# Minibinder mutants against a LytTR family transcriptional regulator

Target, a LytTR family transcriptional regulator from Bacillota: MDVRIQFIEDDKLGDDIEITVRAAERNKRAKKLLAALSNHSNQLTLSQLFQEKYHLNASRIILIMRDGRYVTAKTAEGDYTIKDALARVEELLDPAWFVRISQSEIINLKYLKKWDFVGGGIIKVKMEHDIVSYASRRYAKKIHEMFLKRRAKR

Starting binder: MSEERSDLSLAERAAAIFAMLIAFENGDDEEGDRLVRELGLEEQLEEGKELAEKEGDPADWHFYFFLIAFSDFTLEEREEMLEEAARRN

This is the structural model for those sequences.
Amino acid sequence: MDVRIQFIEDDKLGDDIEITVRAAERNKRAKKLLAALSNHSNQLTLSQLFQEKYHLNASRIILIMRDGRYVTAKTAEGDYTIKDALARVEELLDPAWFVRISQSEIINLKYLKKWDFVGGGIIKVKMEHDIVSYASRRYAKKIHEMFLKRRAKR
Amino acid sequence: MSEERSDLSLAERAAAIFAMLIAFENGDDEEGDRLVRELGLEEQLEEGKELAEKEGDPADWHFYFFLIAFSDFTLEEREEMLEEAARRN
């Protein structure tokens, strides 16, 4: 069973890409293909992430993680993929709420449920919606310093 | 469930939590302990000290207490604490 693919140039789209799936019916294979394409359509630039038409703003983001070449923003309603570096995403977020807990992850303190020490200087971070992450003691101490307005910079 | 938290507004409670953390950081353990009792955080304080010992880091027990207590703060308390921290900067 083959999928036929055509490329059609349409100057009206600018930089956008339009994908049309034609099938005799919405069978299991068509549903699987549409799901894969929809996951790709959730790929946003950081500036698009906060635009009103996407109905996502920073207050709804629970956790942000690097995932290979992409950054994934996790929310209660679903995940969004951001094609940018984690450090760049971090710069655009409110540092009062968004804190780096490792080289690859940033959490939103608004959704933090519990810090759970699992030994060896490793801290299990339990977030709302059963999301779990791990922090080192070093990163967690920076959060304590933030609340005390003590900065290790300079 | 008849808790008498009405004599402390959300902002007053957040300020008291922040004052408690600063008192311990400054070595004013008497004031810190007073605020712990006022805020009802005695169990979290003891748990933090025990955890610091277990982690081999007893001198920094304030950090372990902070993390444990922070887990018990409401979202509104966290918001007020962060606003209070910003005002002090």
């Amino acid at each position: 069973m083959d999928v036929r693919i055509q490329f059609i140039e349409d100057d009206k789209l600018g930089d956008d890409i339009e994908i049309t799936v034609r099938a005799a019916e919405r069978n299991k294979r068509a549903k699987k293909l549409l799901a894969a394409l929809s996951n790709h359509s959730n790929q946003l630039t950081l500036s698009q992430l906060f635009q009103e038409k996407y109905h996502l703003n920073a207050s709804r983001i629970i956790l942000i993680m690097r995932d290979g070449r992409y950054v994934t923003a996790k929310t209660a309603e679903g995940d969004y993929t951001i094609k940018d570096a984690l450090a760049r995403v971090e710069e655009l977020l409110d540092p009062a709420w968004f804190v780096r807990i490792s080289q690859s992850e940033i959490i939103n303190l608004k959704y933090l449920k519990k810090w759970d020490f699992v030994g060896g200087g490793i801290i299990k971070v339990k977030m709302e919606h059963d999301i779990v992450s791990y922090a080192s003691r070093r990163y967690a101490k920076k959060i304590h310093e933030m609340f005390l307005k003590r900065r290790a910079k300079r | 469930m008849s808790e008498e938290r009405s004599d402390l507004s959300l902002a007053e409670r957040a300020a008291a939590i922040f004052a408690m953390l600063i008192a311990f950081e400054n070595g004013d353990d008497e004031e810190g302990d007073r605020l712990v009792r006022e805020l009802g955080l005695e169990e979290q304080l003891e748990e933090g000290k025990e955890l610091a010992e277990k982690e081999g880091d007893p001198a920094d027990w304030h950090f372990y207490f902070f993390l444990i207590a922070f887990s018990d703060f409401t979202l509104e308390e966290r918001e007020e604490m962060l606003e209070e921290a910003a005002r002090r900067n």

Nothing here has been assayed; all structures and effects on binding are model predictions.

## 1. Y64P

With Y64P in the binder, predicted binding drops sharply. Y64, in helix 5, rests against target F117 and hydrogen bonds to target R137, whereas the mutant cannot be placed reliably. Proline removes the ring and hydroxyl, and probably distorts the helix too. The starting design remains the parent.

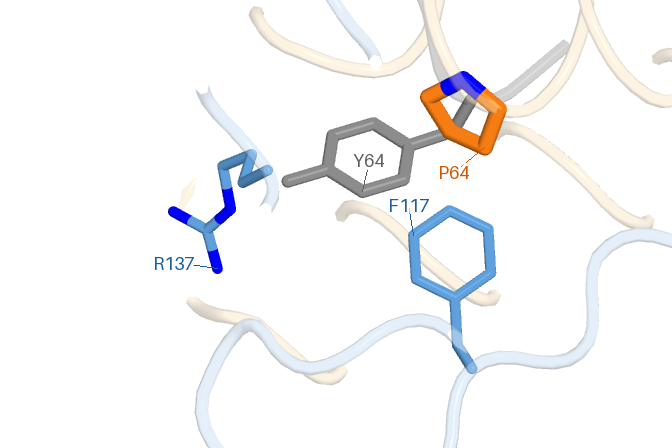
Y64P overlaid on the parent pose, with the old side chain gray, the new one orange, and target F117 and R137 blue. These views use one predicted model apiece and draw its polar contacts as dashes; the text counts only contacts that most of the models share.

## 2. F63R and Y64F

For the F63R/Y64F mutant, computed binding strength shrinks greatly, and the pose becomes uncertain. In the parent, F63 of helix 5 lies against target A140, K141 and H144. Arginine there may be repelled by K141, while F64 lacks the hydroxyl that bonds to target R137. Either could be responsible, and neither is kept.

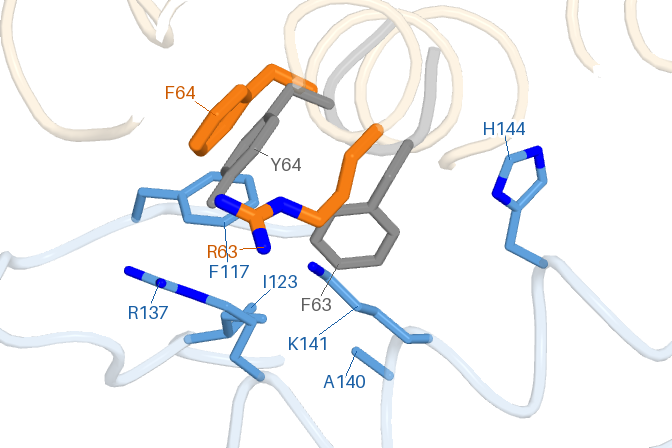
F63R and Y64F on the parent pose, near target F117, R137, A140, K141 and H144.

## 3. I22F

I22F destabilizes the modelled complex. I22, in helix 2, only grazes target L148, yet the mutant has no dependable pose. That faint contact explains little, though the larger ring may crowd the interface edge. The parent stays.

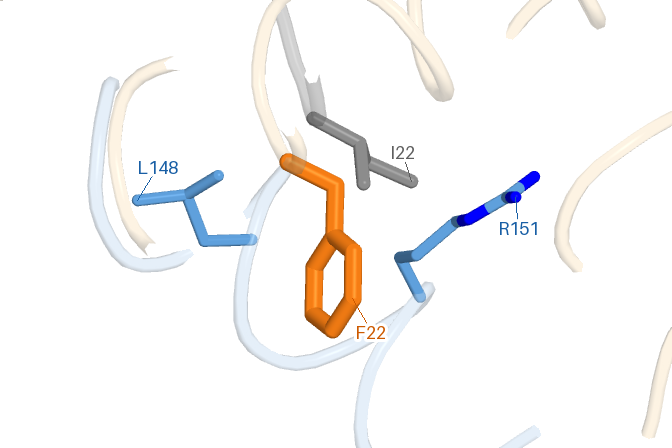
I22F beside target L148 and R151.

## 4. D60V

With D60V, the binder's predicted hold loosens markedly. D60, in the loop before helix 5, forms a salt bridge with target K141; with valine, the model cannot settle on an arrangement. Losing the charge partner for that lysine is a likely cause, and D60 is retained.

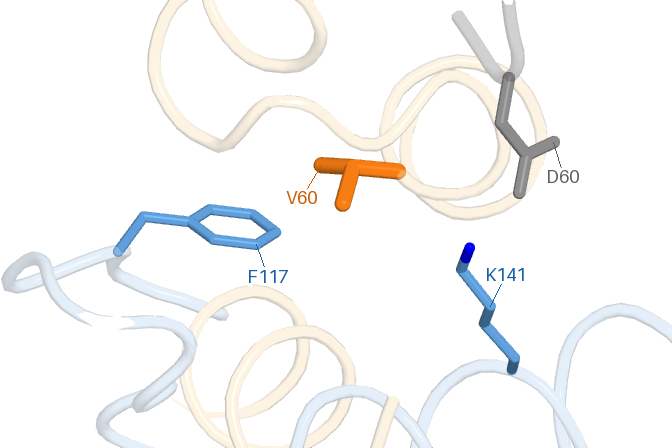
D60V on the parent pose, with target F117 and K141.

## 5. F66W

On trying F66W, binding falls steeply, per the model. F66 in helix 5 nestles against target I143, H144 and F147, but the mutant's placement is unreliable. Although tryptophan is also aromatic, its double ring may be too large for this patch. It is discarded.

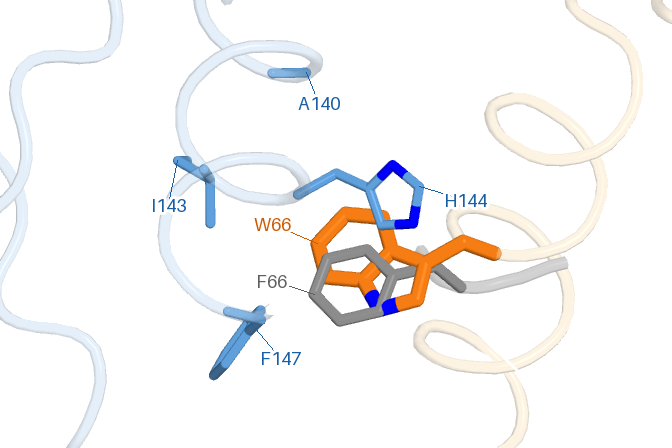
F66W among target A140, I143, H144 and F147.

## 6. E55K

For E55K, expected binding strength is much reduced, and no trustworthy pose emerges. E55 in helix 4 makes a salt bridge with target R137, so reversing its charge presumably turns attraction into repulsion. The parent keeps its glutamate.

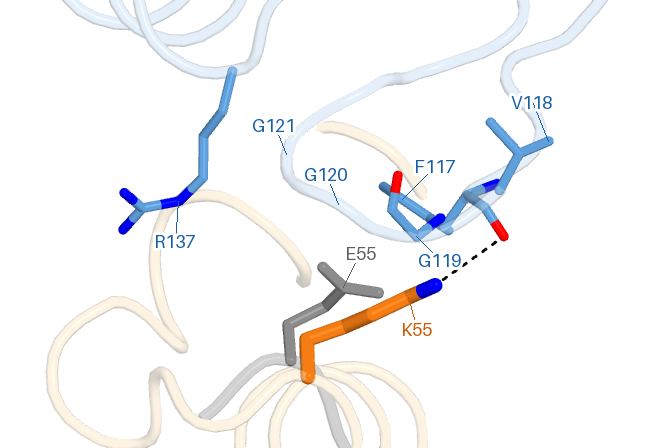
E55K near target R137 and the stretch from F117 to G121.

## 7. F63E and R88E

Together, F63E and R88E strongly destabilize the predicted complex and leave its geometry in doubt. R88 in helix 6 has no lasting contact with the target, whereas F63 covers target A140, K141 and H144. Exchanging that ring for a charge seems the likelier cause, though the pair does not isolate it. Both are dropped.

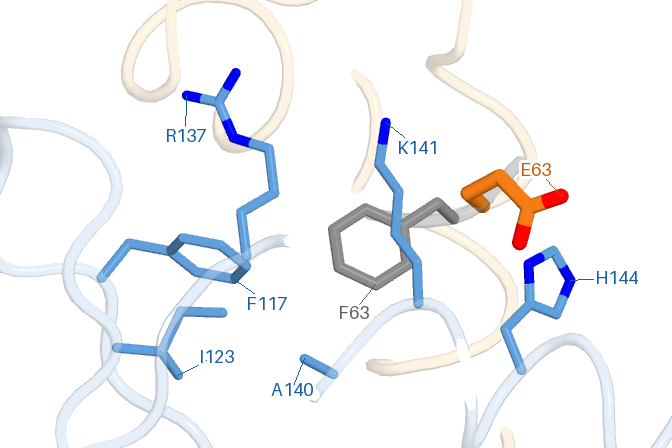
F63E on the parent pose, facing target I123, A140, K141 and H144.

## 8. F66K and R78W

With F66K and R78W, the computed hold weakens drastically, and the binder finds no definite position. Lysine replaces the ring against target I143, H144 and F147. R78, in helix 6, leans on target W97 and L112 and hydrogen bonds to the backbone of L109 and L112, an arrangement tryptophan is unlikely to reproduce. Either loss could suffice, and the parent stands.

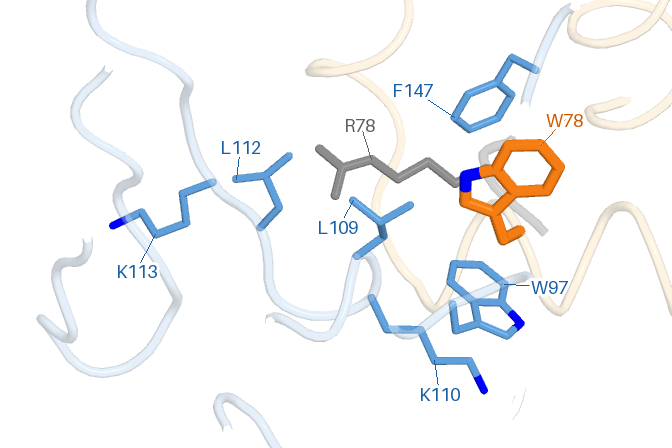
R78W on the parent pose, near target W97, L109 and L112.

## 9. E25H

After E25H, binding to the target rises in the model. Both the old glutamate and the new histidine, in helix 2, touch target L148. The contact partner does not change, but a largely neutral ring may suit leucine better than a carboxylate does. This mutant becomes the parent.

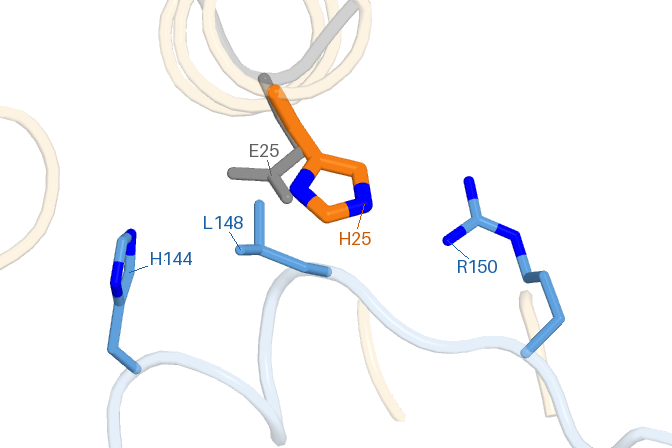
E25H with target H144, L148 and R150.

## 10. L75E

For L75E, predicted binding strength falls a long way. L75 in helix 6 lies along target K110, and the mutant yields no credible pose. Glutamate could in principle pair with lysine, but the result suggests that this position needs nonpolar contact with the lysine's carbon chain. L75 stays.

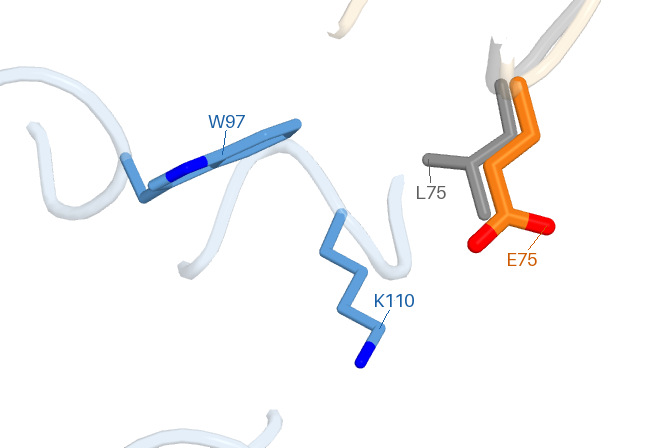
L75E on the parent pose, beside target W97 and K110.

## 11. L51F

L51F severely destabilizes the computed complex. L51 in helix 4 sits against target F117; with phenylalanine, the docking becomes uncertain. The side chain is still hydrophobic, so size or shape is the probable difficulty. The parent is unchanged.

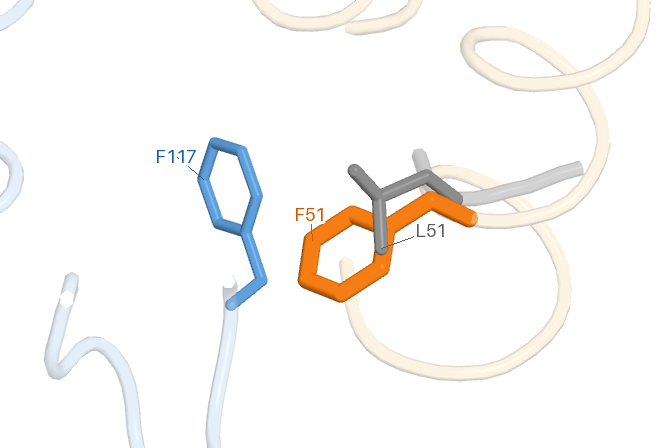
L51F on the parent pose, next to target F117.

## 12. L51I and L82I

With L51I and L82I, the modelled hold tightens. Both keep their target partners: F117 for I51, and A96, W97 and F147 for I82 in helix 6. Elsewhere, binder E55 gains a hydrogen bond to the backbone of target G119, binder F63 reaches target I123, and binder L67 forms a backbone hydrogen bond to target W115. The altered branching may seat the binder better, but neither replacement can be credited alone. Both enter the parent.

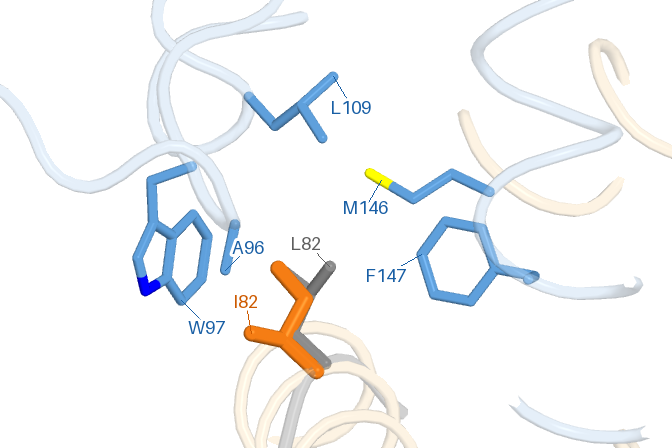
L82I among target A96, W97, L109, M146 and F147.

## 13. I51E and F63E

On trying I51E with F63E, predicted binding plunges, and the pose is unresolved. In the parent, I51 meets target F117, while F63 spans target I123, R137, A140, K141 and H144. Two carboxylates probably cannot replace this nonpolar cover, even with basic residues nearby. Their separate effects are unknown, and neither is adopted.

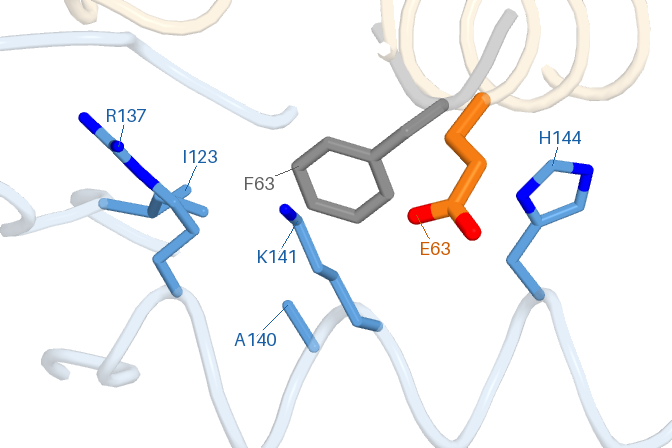
F63E on the parent pose, with target I123, R137, A140, K141 and H144.

## 14. F18Y

For F18Y, computed binding strength persists at about the parent's level. F18 in helix 2 touches target F147 and R151. Tyrosine keeps the F147 contact and hydrogen bonds to its backbone, but no longer meets R151, and binder E55 loses contact with target F117. These changes may cancel. F18 is retained.

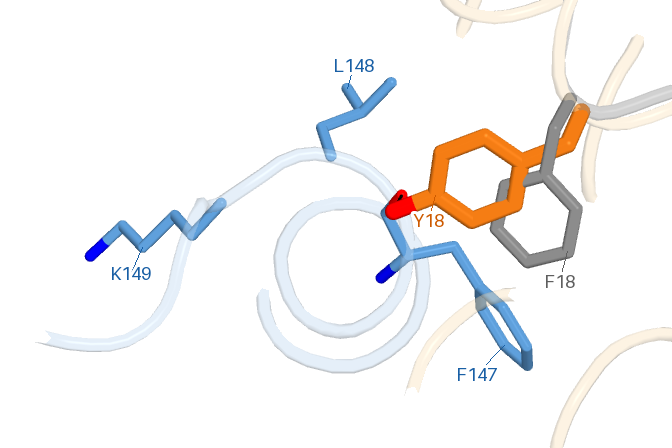
F18Y near target F147, L148 and K149, with the parent overlaid on the mutant pose.

## 15. I22R and Y64H

I22R with Y64H greatly destabilizes the modelled complex. I22 rests on target R151 in this parent, whereas R22 makes no consistent contact, perhaps through charge repulsion. H64 still touches target F117 but lacks the tyrosine's hydrogen bond to target R137. Either may contribute, and both are discarded.

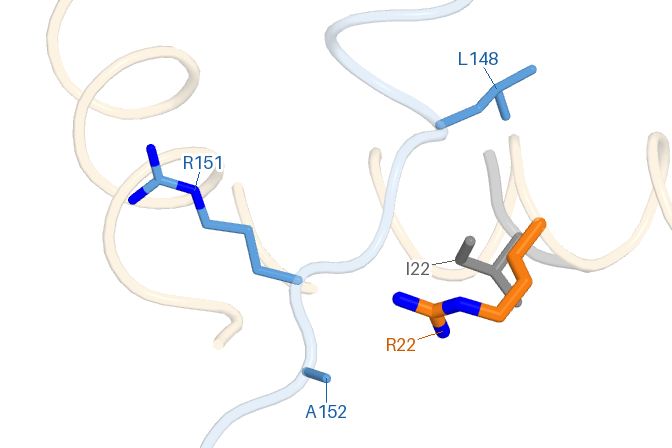
I22R beside target L148, R151 and A152.

## 16. I22D

With I22D, the predicted hold grows firmer. Position 22 trades its contact with target R151 for a faint one with target K149. Binder E55 gains a hydrogen bond to the backbone of target G121 and leaves target F117. A small acid may suit the target's basic tail, consistent with the phenylalanine and arginine mutants, although no salt bridge appears here. This mutant is the new parent.

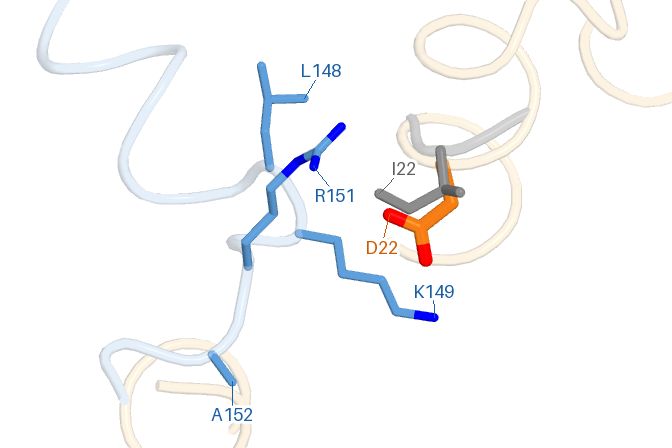
I22D with target L148, K149, R151 and A152.

## 17. N26D

After N26D, binding holds roughly steady, per the model. Neither asparagine nor aspartate at this helix 2 position engages the target consistently, which probably explains the indifference. The replacement is not carried forward.

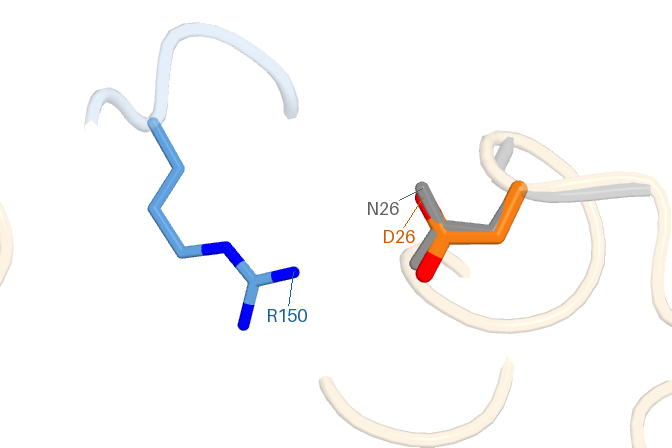
N26D near target R150, with the parent overlaid on the mutant pose.

## The resulting design

The best design carries I22D, E25H, L51I and L82I. It is predicted to bind far better than the start, with a confidently modelled interface.

Final binder: MSEERSDLSLAERAAAIFAMLDAFHNGDDEEGDRLVRELGLEEQLEEGKEIAEKEGDPADWHFYFFLIAFSDFTLEEREEMIEEAARRN

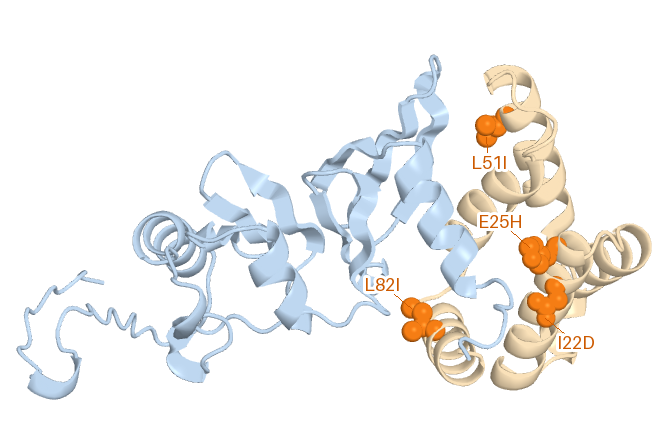
The final complex, with the target pale blue, the binder pale orange and the side chains that differ from the start as orange spheres.

## What the target wants

The predictions favor a closely fitted hydrophobic face. Binder F63, Y64, F66, L67 and F70 in helix 5 cover target L109, L112, W115, F117, I123 and the helix from R137 to F147. Binder F18, M81 and I82 also gather around target F147, while I51 meets target F117 and L75 meets target W97 and K110. The favored choices are aromatic rings at 63, 64 and 66 and branched aliphatic side chains at 51, 75 and 82, though several were varied only in pairs.

Around this face, the model favors acids toward the target's basic residues. In the final design, binder D60 pairs with target K141, D57 pairs with target R137, and E55 bonds to the backbone of target G121. Binder R78 bonds to the backbone of target L109 and L112. At the edge, aspartate at 22 and histidine at 25 are preferred, while tyrosine at 18 and aspartate at 26 are tolerated.

The predictions argue against extra bulk at 22, 51 or 66, proline at 64, new charges in the hydrophobic face, and removing or reversing the acids at 55 and 60.